# Minibinder design against a Desulfovibrionaceae universal stress protein

The target is a nucleotide-binding universal stress protein of the UspA family, from Desulfovibrionaceae.

Target sequence: MKILMALDPFGDSKKVLDEAVRQAKSLNAMLTILAVAETFRDTEHDYAGLSGANEALFTQVRRKADAVKLEAIKHGVPPTVIVEAGPSPAQNILDWAEEEDADLIVMGHREKKGLDRFLLGSVTAKVIAHAQCSVFVVR

Starting binder sequence: MSEDENEIKEVTLFSLGKDKVPFMFIFESGIEVFVQLSEDEEDDEDIEEEIEEILDLNDEERVLLREALKKRREEKEKLQ

Here is the predicted structure of the unmutated complex.
């Protein structure tokens, strides 16, 4: 059994981690935590996943992922942690779920207050629309 | 989106372990989506709106969700 937890590097990770840990223990599953540093493409160059303005972003995402890893270890579920960059975090999540043959994706969704009305889909909605395994959404 | 793919066939309450009970959406494909809401969500309309942000529900699927919400409210009233 394999669980992929998608970590929102700027959101509250406690509820999502608690659920991912609970599911991993209940299912006797391996846990992977994926954190994606969302980048946007500059009009000029496709820099190797990072723009010159975003070194701090990737470092921040990595720090968050490392902190969450330590919390998972404290709960007795040592995870594999992956930190990636990309313009579409939903696609990174879907690609990794397929690559690992994940049985469950655990992820959060922002409260209404954080939702932009001009966006037609959130990362979570895009994952659900294309996932080939079950998805657990924590709010 | 797809007219013959991934429609929701059943909406139910999943778990009785905590004060929160996640909704389980069972799709025609057999995929299950669980939505665990914050304990701050009390109004059925607010819950429905949050779920619609996550899932693109058609009219029939909204009926299923409303039935599940009604059952949830009735179960809460029994526990007093």
């Amino acid at each position: 059994m394999k669980i992929l937890m998608a970590l929102d590097p700027f959101g509250d990770s406690k509820k999502v981690l608690d659920e991912a840990v609970r599911q991993a223990k209940s299912l006797n599953a391996m846990l992977t935590i994926l954190a994606v540093a969302e980048t946007f493409r500059d009009t000029e160059h496709d820099y190797a996943g990072l723009s010159g303005a975003n070194e701090a972003l990737f470092t921040q995402v990595r720090r968050k992922a490392d902190a969450v890893k330590l919390e998972a270890i404290k709960h007795g579920v040592p995870p594999t942690v992956i930190v990636e960059a990309g313009p579409s975090p939903a696609q990174n999540i879907l690609d990794w779920a397929e690559e690992e043959d994940a049985d469950l994706i655990v992820m959060g969704h922002r409260e209404k207050k954080g939702l932009d009305r001009f966006l037609l889909g959130s990362v979570t909605a895009k994952v659900i629309a294309h996932a080939q395994c079950s998805v657990f959404v924590v709010r | 989106m797809s007219e013959d793919e991934n429609e929701i066939k059943e909406v139910t309450l999943f778990s009785l372990g905590k004060d929160k009970v996640p909704f389980m959406f069972i799709f025609e494909s057999g995929i299950e989506v669980f939505v665990q809401l914050s304990e701050d969500e009390e109004d059925d309309e607010d819950i429905e709106e949050e779920i619609e942000e996550i899932l693109d529900l058609n009219d029939e699927e909204r009926v299923l969700l409303r039935e599940a919400l009604k059952k949830r409210r009735e179960e809460k009233e029994k526990l007093q």

Every structure and binding outcome here is predicted by computation, and none is measured.

## 1. V35I

The replacement under evaluation is V35I, and the mutant is predicted to bind as tightly as the template, meaning the best design so far. Position 35 lies in the binder's third strand, which pairs with the target's strand around V135 to V137. Valine only grazes target V137, while isoleucine rests against it. The added contact brings no evident gain, so V35 stays.

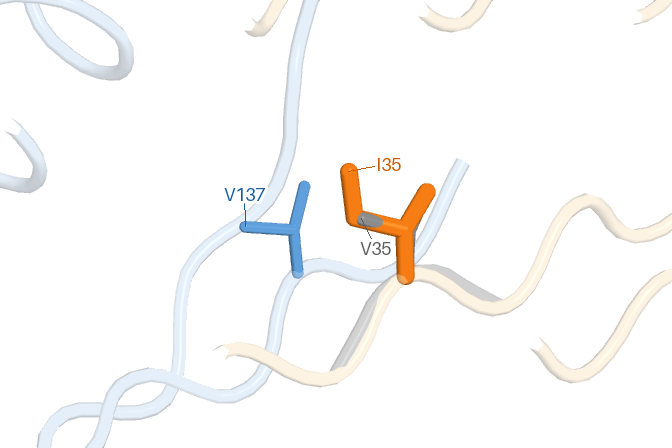
V35I beside target V137, with the old side chain in gray, the new one in orange and the target in blue. Dashes in these pictures mark polar contacts in a single prediction; the description keeps to bonds found in a majority of the models.

## 2. F27K and L37F

The F27K and L37F mutant looks like an improvement in predicted binding. In the binder's second strand, F27 has no lasting target contact, whereas lysine donates a hydrogen bond to the backbone of target I128. In the third strand, F37 lies against target R139, as leucine did.

Elsewhere, binder N6 gains a hydrogen bond to the backbone of target A129, binder E49 a salt bridge to target R117, and binder I54 a contact with target T124. The pair cannot be credited separately here, and both replacements enter the template.

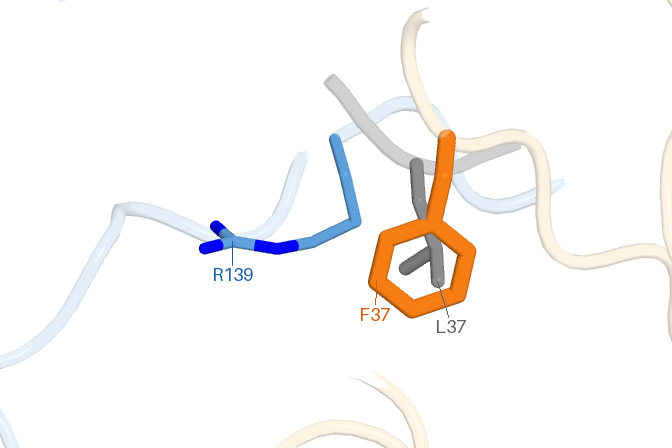
L37F beside target R139.

## 3. Q36L

The Q36L mutant is predicted to bind much worse. In the third strand, binder Q36 touches target F136, makes backbone hydrogen bonds with target V137 and R139, and hydrogen-bonds to target E19. Leucine keeps all but the E19 bond, which a hydrocarbon side chain cannot make.

Binder N6 also loses target A129, and binder I54 loses target T124 and I128. The glutamine amide may help seat the binder, and it is retained.

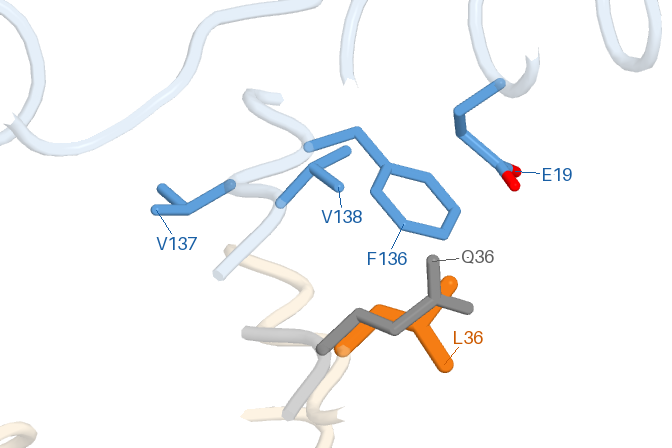
Q36L with target E19, F136, V137 and V138.

## 4. P22T

Computed for P22T: much tighter binding. Proline in the binder's second strand only brushes target F136, while threonine settles against the ring. Threonine also suits a β-strand and restores the backbone NH that proline lacks, so better packing and a steadier sheet may both contribute. T22 joins the template.

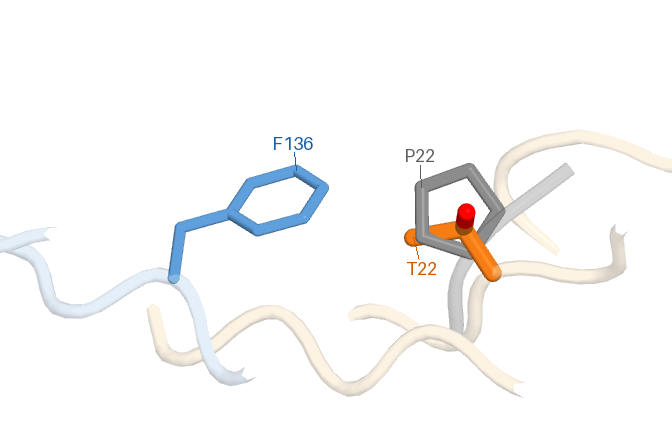
P22T beside target F136.

## 5. N6A and E32D

With N6A and E32D, the mutant is predicted to be a looser binder than the template. Alanine removes the hydrogen bond from binder loop residue N6 to the backbone of target A129. In the third strand, D32 keeps its backbone pairing with target V135 but loses a backbone hydrogen bond to target S134. The bond from binder S38 to target K15 also goes. Either replacement could be responsible, and neither is kept.

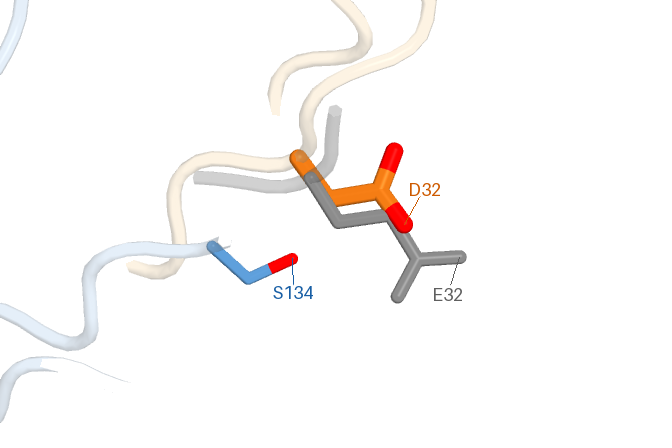
E32D beside target S134.

## 6. E32A and F34W

The E32A and F34W mutant looks like a large step backward in the prediction. Both third-strand positions keep their contacts: A32 bonds through its backbone to target S134 and V135, and W34 pairs with target V135 and V137 while touching F136. Target K15 trades its hydrogen bond with binder S38 for a salt bridge with binder E41. These contacts do not explain so large a loss, and the template stands.

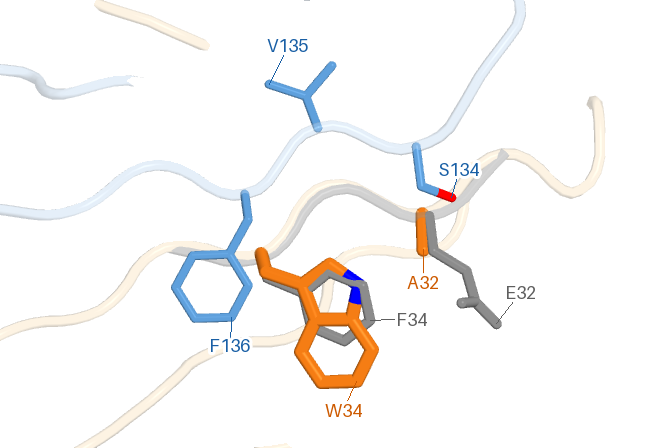
F34W and E32A with target S134, V135 and F136.

## 7. I31V and E53D

The I31V and E53D mutant is expected to bind about as well as the template. In the third strand, the smaller V31 still reaches target Q132. In the binder's first helix, E53 hydrogen-bonds to target H109, whereas D53 forms a salt bridge with target R117. One polar contact may compensate for the other. Neither replacement is carried forward.

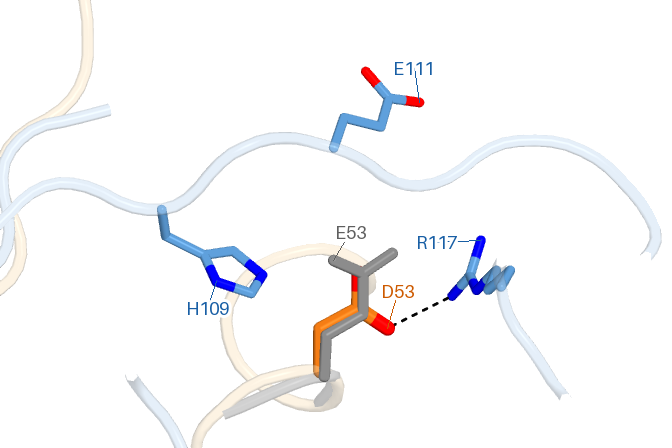
E53D with target H109, E111 and R117.

## 8. L55V

Computed for L55V: much weaker binding. Binder L55, in the loop after the first helix, sits against I128 on a target helix. The shorter valine hardly reaches it, and the bond from binder S38 to target K15 is lost too. Covering this hydrophobic spot appears to require leucine's reach, so L55 stays.

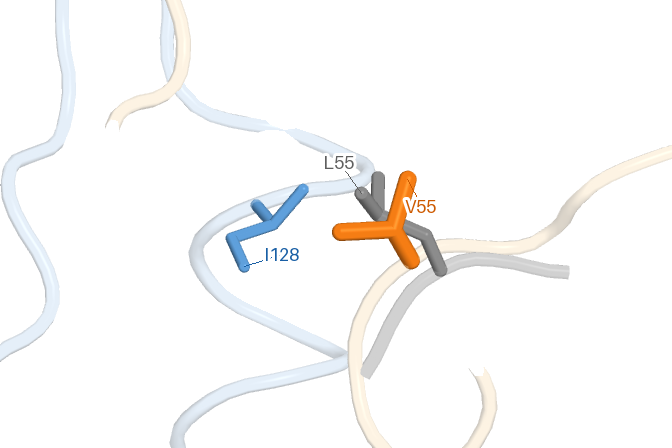
L55V beside target I128.

## 9. F34L

The F34L replacement gives a binder predicted to be looser than the template. Leucine preserves the backbone pairing with target V135 and V137 and still touches target F136. However, binder T22 loses its own contact with F136, and binder E42 comes close to target E111, a like charge. The cost may therefore be indirect, arising from how neighboring residues settle. F34 is retained.

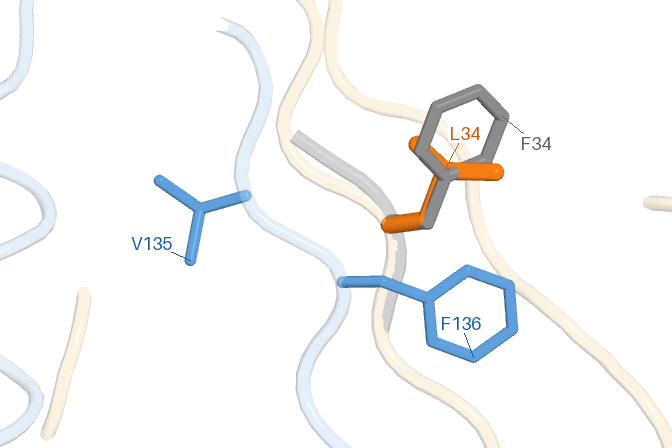
F34L with target V135 and F136.

## 10. K27V and V35F

In the prediction, the K27V and V35F mutant is a major setback. V27 cannot supply lysine's hydrogen bond to the backbone of target I128. F35 touches target I128 as well as V137, but binder I54 loses both, and binder E53 loses target H109.

The ring plausibly crowds the binder's helix away from this patch, although the missing lysine bond could matter as well. New contacts from binder I31 to target C133 and binder E41 to target K15 do not compensate. Both replacements are dropped.

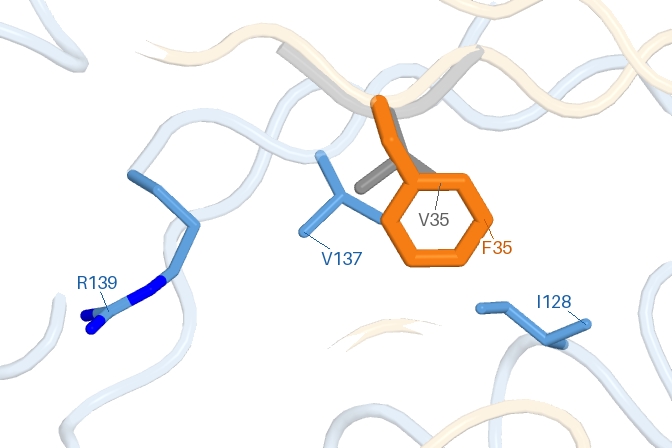
V35F with target I128, V137 and R139.

## 11. V33A

The V33A mutant is predicted to bind far worse. Binder V33 projects from the third strand onto target I128. With alanine, no reliable bound arrangement emerges, so its contacts cannot be described. Trimming valine probably removes important hydrophobic packing and may weaken the strand itself. V33 stays.

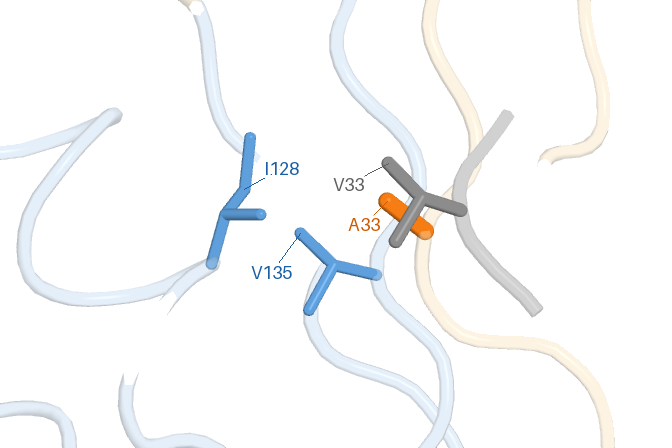
V33A laid onto the template's pose, with target I128 and V135.

## 12. F34T and L55F

Computed for F34T with L55F: far weaker binding. T34 keeps the strand pairing and the contact with target F136, and F55 still meets target I128. The losses fall on other binder residues, with T22 leaving target F136, as it does with F34L, and I54 leaving target V137. A smaller side chain at 34 or a bulkier one at 55 could disturb the fit. The template is unchanged.

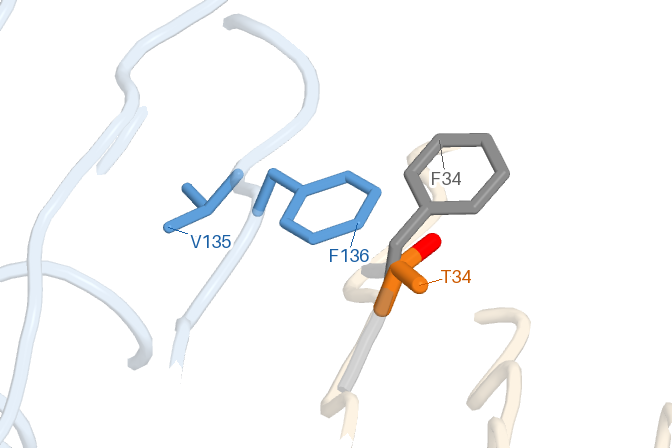
F34T with target V135 and F136.

## 13. V35T

Under evaluation is V35T, and the mutant is predicted to be a far looser binder. In the template, binder V35 lies against target V137, but threonine yields no dependable model of the complex. The two side chains are similar in shape, so the likely problem is a hydroxyl placed in a hydrophobic contact. Isoleucine's acceptance here fits that reading. V35 remains.

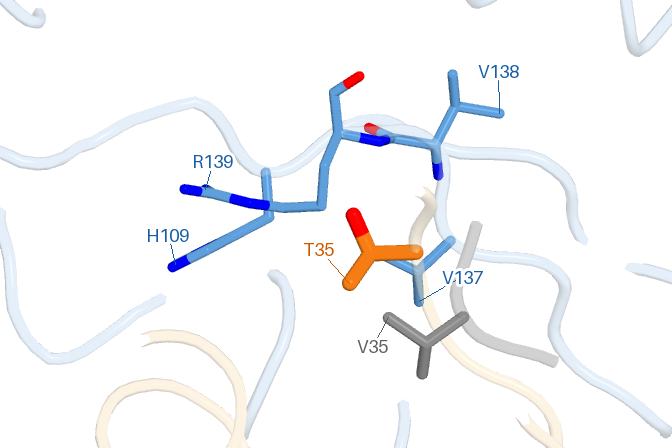
V35T laid onto the template's pose, with target H109, V137, V138 and R139.

## 14. E32L and Q36V

The E32L and Q36V mutant looks like a big step backward in modelled binding. Both positions keep their backbone hydrogen bonds, and V36 still touches target F136. Around them, binder T22, V35 and S38 lose target F136, V137 and K15, respectively.

Strand pairing alone is evidently not enough. As with Q36L, a nonpolar residue at 36 accompanies a large predicted loss, though E32L may share the blame. Neither is adopted.

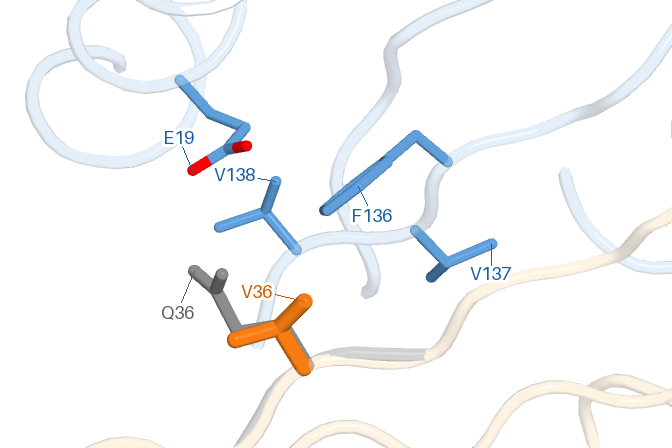
Q36V with target E19, F136, V137 and V138.

## 15. F37L and I54Q

The F37L and I54Q mutant is expected to bind much worse. L37 still lies against target R139. In the first helix, binder I54 nestles among target H109, T124, I128 and V137, but glutamine leaves them for target L120, touching it and hydrogen-bonding to its backbone.

The binder shifts: its E41 takes over from E50 in packing against target R139, and its bonds to target K15 and H109 disappear. A polar amide seems poorly suited to the largely hydrophobic site that isoleucine fills. The template keeps F37 and I54.

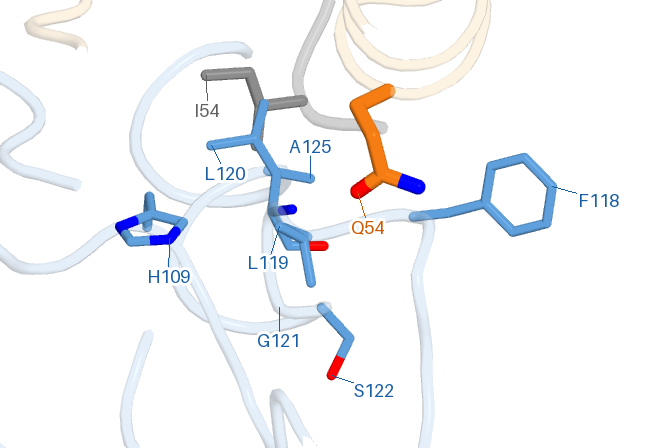
I54Q with target H109, L120 and the nearby F118, L119, G121, S122 and A125.

## 16. I31L

Computed for I31L: essentially unaltered binding. Leucine in the third strand keeps isoleucine's contact with target loop residue Q132 and adds C133. Together with the earlier valine, this suggests that the position accepts various aliphatic shapes. I31 stays.

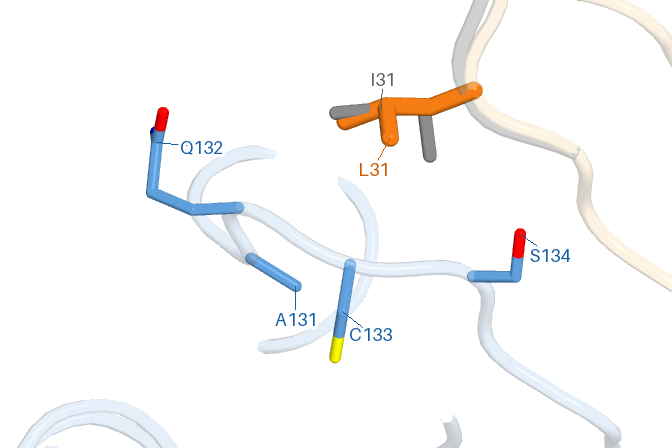
I31L with target A131, Q132, C133 and S134.

## 17. F37L

Evaluated alone, F37L gives a binder predicted to be as tight as the template. Either side chain lies against target R139, whose salt bridge passes from binder E50 to E53 while E50 gains a backbone hydrogen bond to it. Binder V35 loses target V137, and binder S38 loses target K15, without evident cost.

This points to I54Q as the main liability in mutant 15, and hints that F27K drives the gain in mutant 2, although that template differs. F37 is retained.

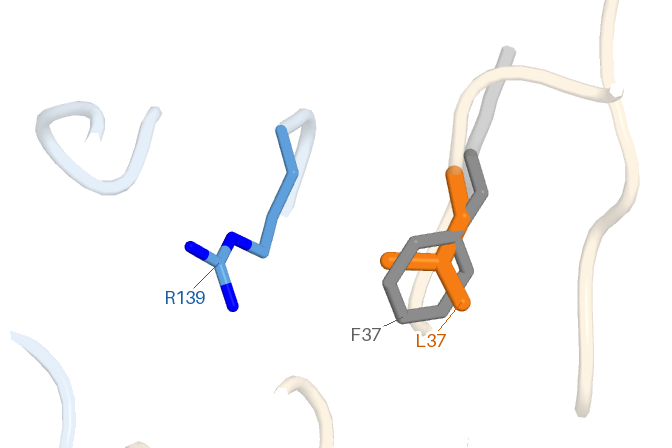
F37L beside target R139.

## 18. F34K

The F34K mutant looks like a wash in the prediction. Lysine keeps the backbone pairing with target V135 and V137 and lies against target F136, presumably through its methylene chain. Unlike the leucine and threonine mutants, it preserves the contact between binder T22 and F136. An aromatic ring is thus not required at 34, and leaving the neighboring packing intact may matter more. F34 stays.

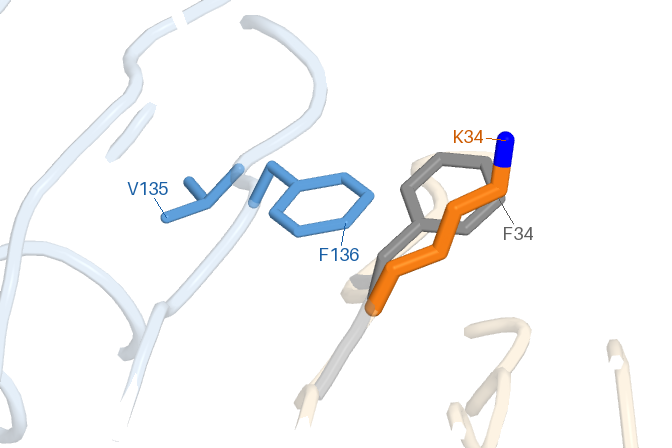
F34K with target V135 and F136.

## 19. L57F

The L57F mutant is predicted to bind worse. Neither leucine nor phenylalanine at this binder loop position has a persistent target contact, so the interface offers no explanation. An effect on the binder's own packing is possible. L57 is kept.

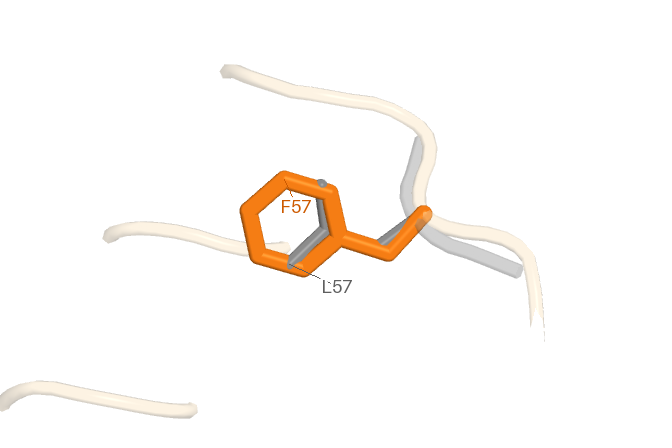
L57F, with no target residue close enough to be drawn.

## What the predictions favor

The best design is mutant 4, which carries P22T, F27K and L37F. It is predicted to bind far better than the starting binder, with a confidently modelled interface.

Final binder sequence: MSEDENEIKEVTLFSLGKDKVTFMFIKESGIEVFVQFSEDEEDDEDIEEEIEEILDLNDEERVLLREALKKRREEKEKLQ

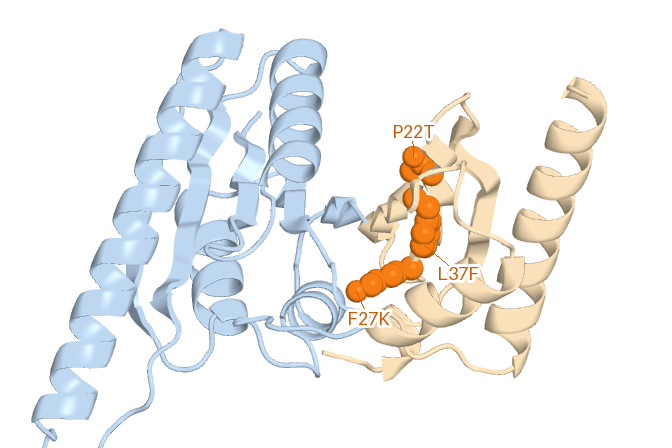
The final complex, with the target in pale blue, the binder in pale orange and the side chains that differ from the start as orange spheres.

The predictions favor a binder that extends the target's sheet, with binder positions 32, 34 and 36 making backbone hydrogen bonds along target S134 to R139. Side chains then decide the fit. Around target I128 and V137, the binder needs medium-sized aliphatic residues: valine at 33, valine or isoleucine at 35, isoleucine at 54 and leucine at 55. Target F136 is best served by threonine at binder position 22, phenylalanine or lysine at 34 and glutamine at 36.

Among the binder's polar contacts, K27 and N6 bond to the target backbone at I128 and A129, and an acidic residue pairs with target R139. These look worth keeping, though none is tested alone. Binder positions 31 and 37 tolerate conservative hydrophobic replacements.

The changes to avoid in the binder are shortening 33 or 55, making 35 or 54 polar, making 36 nonpolar, and putting leucine at 34 or phenylalanine at 57. Aromatic bulk at 35 or 55 is also suspect, though seen only in double mutants. An extra contact counts for little in these predictions when it displaces the packing around it.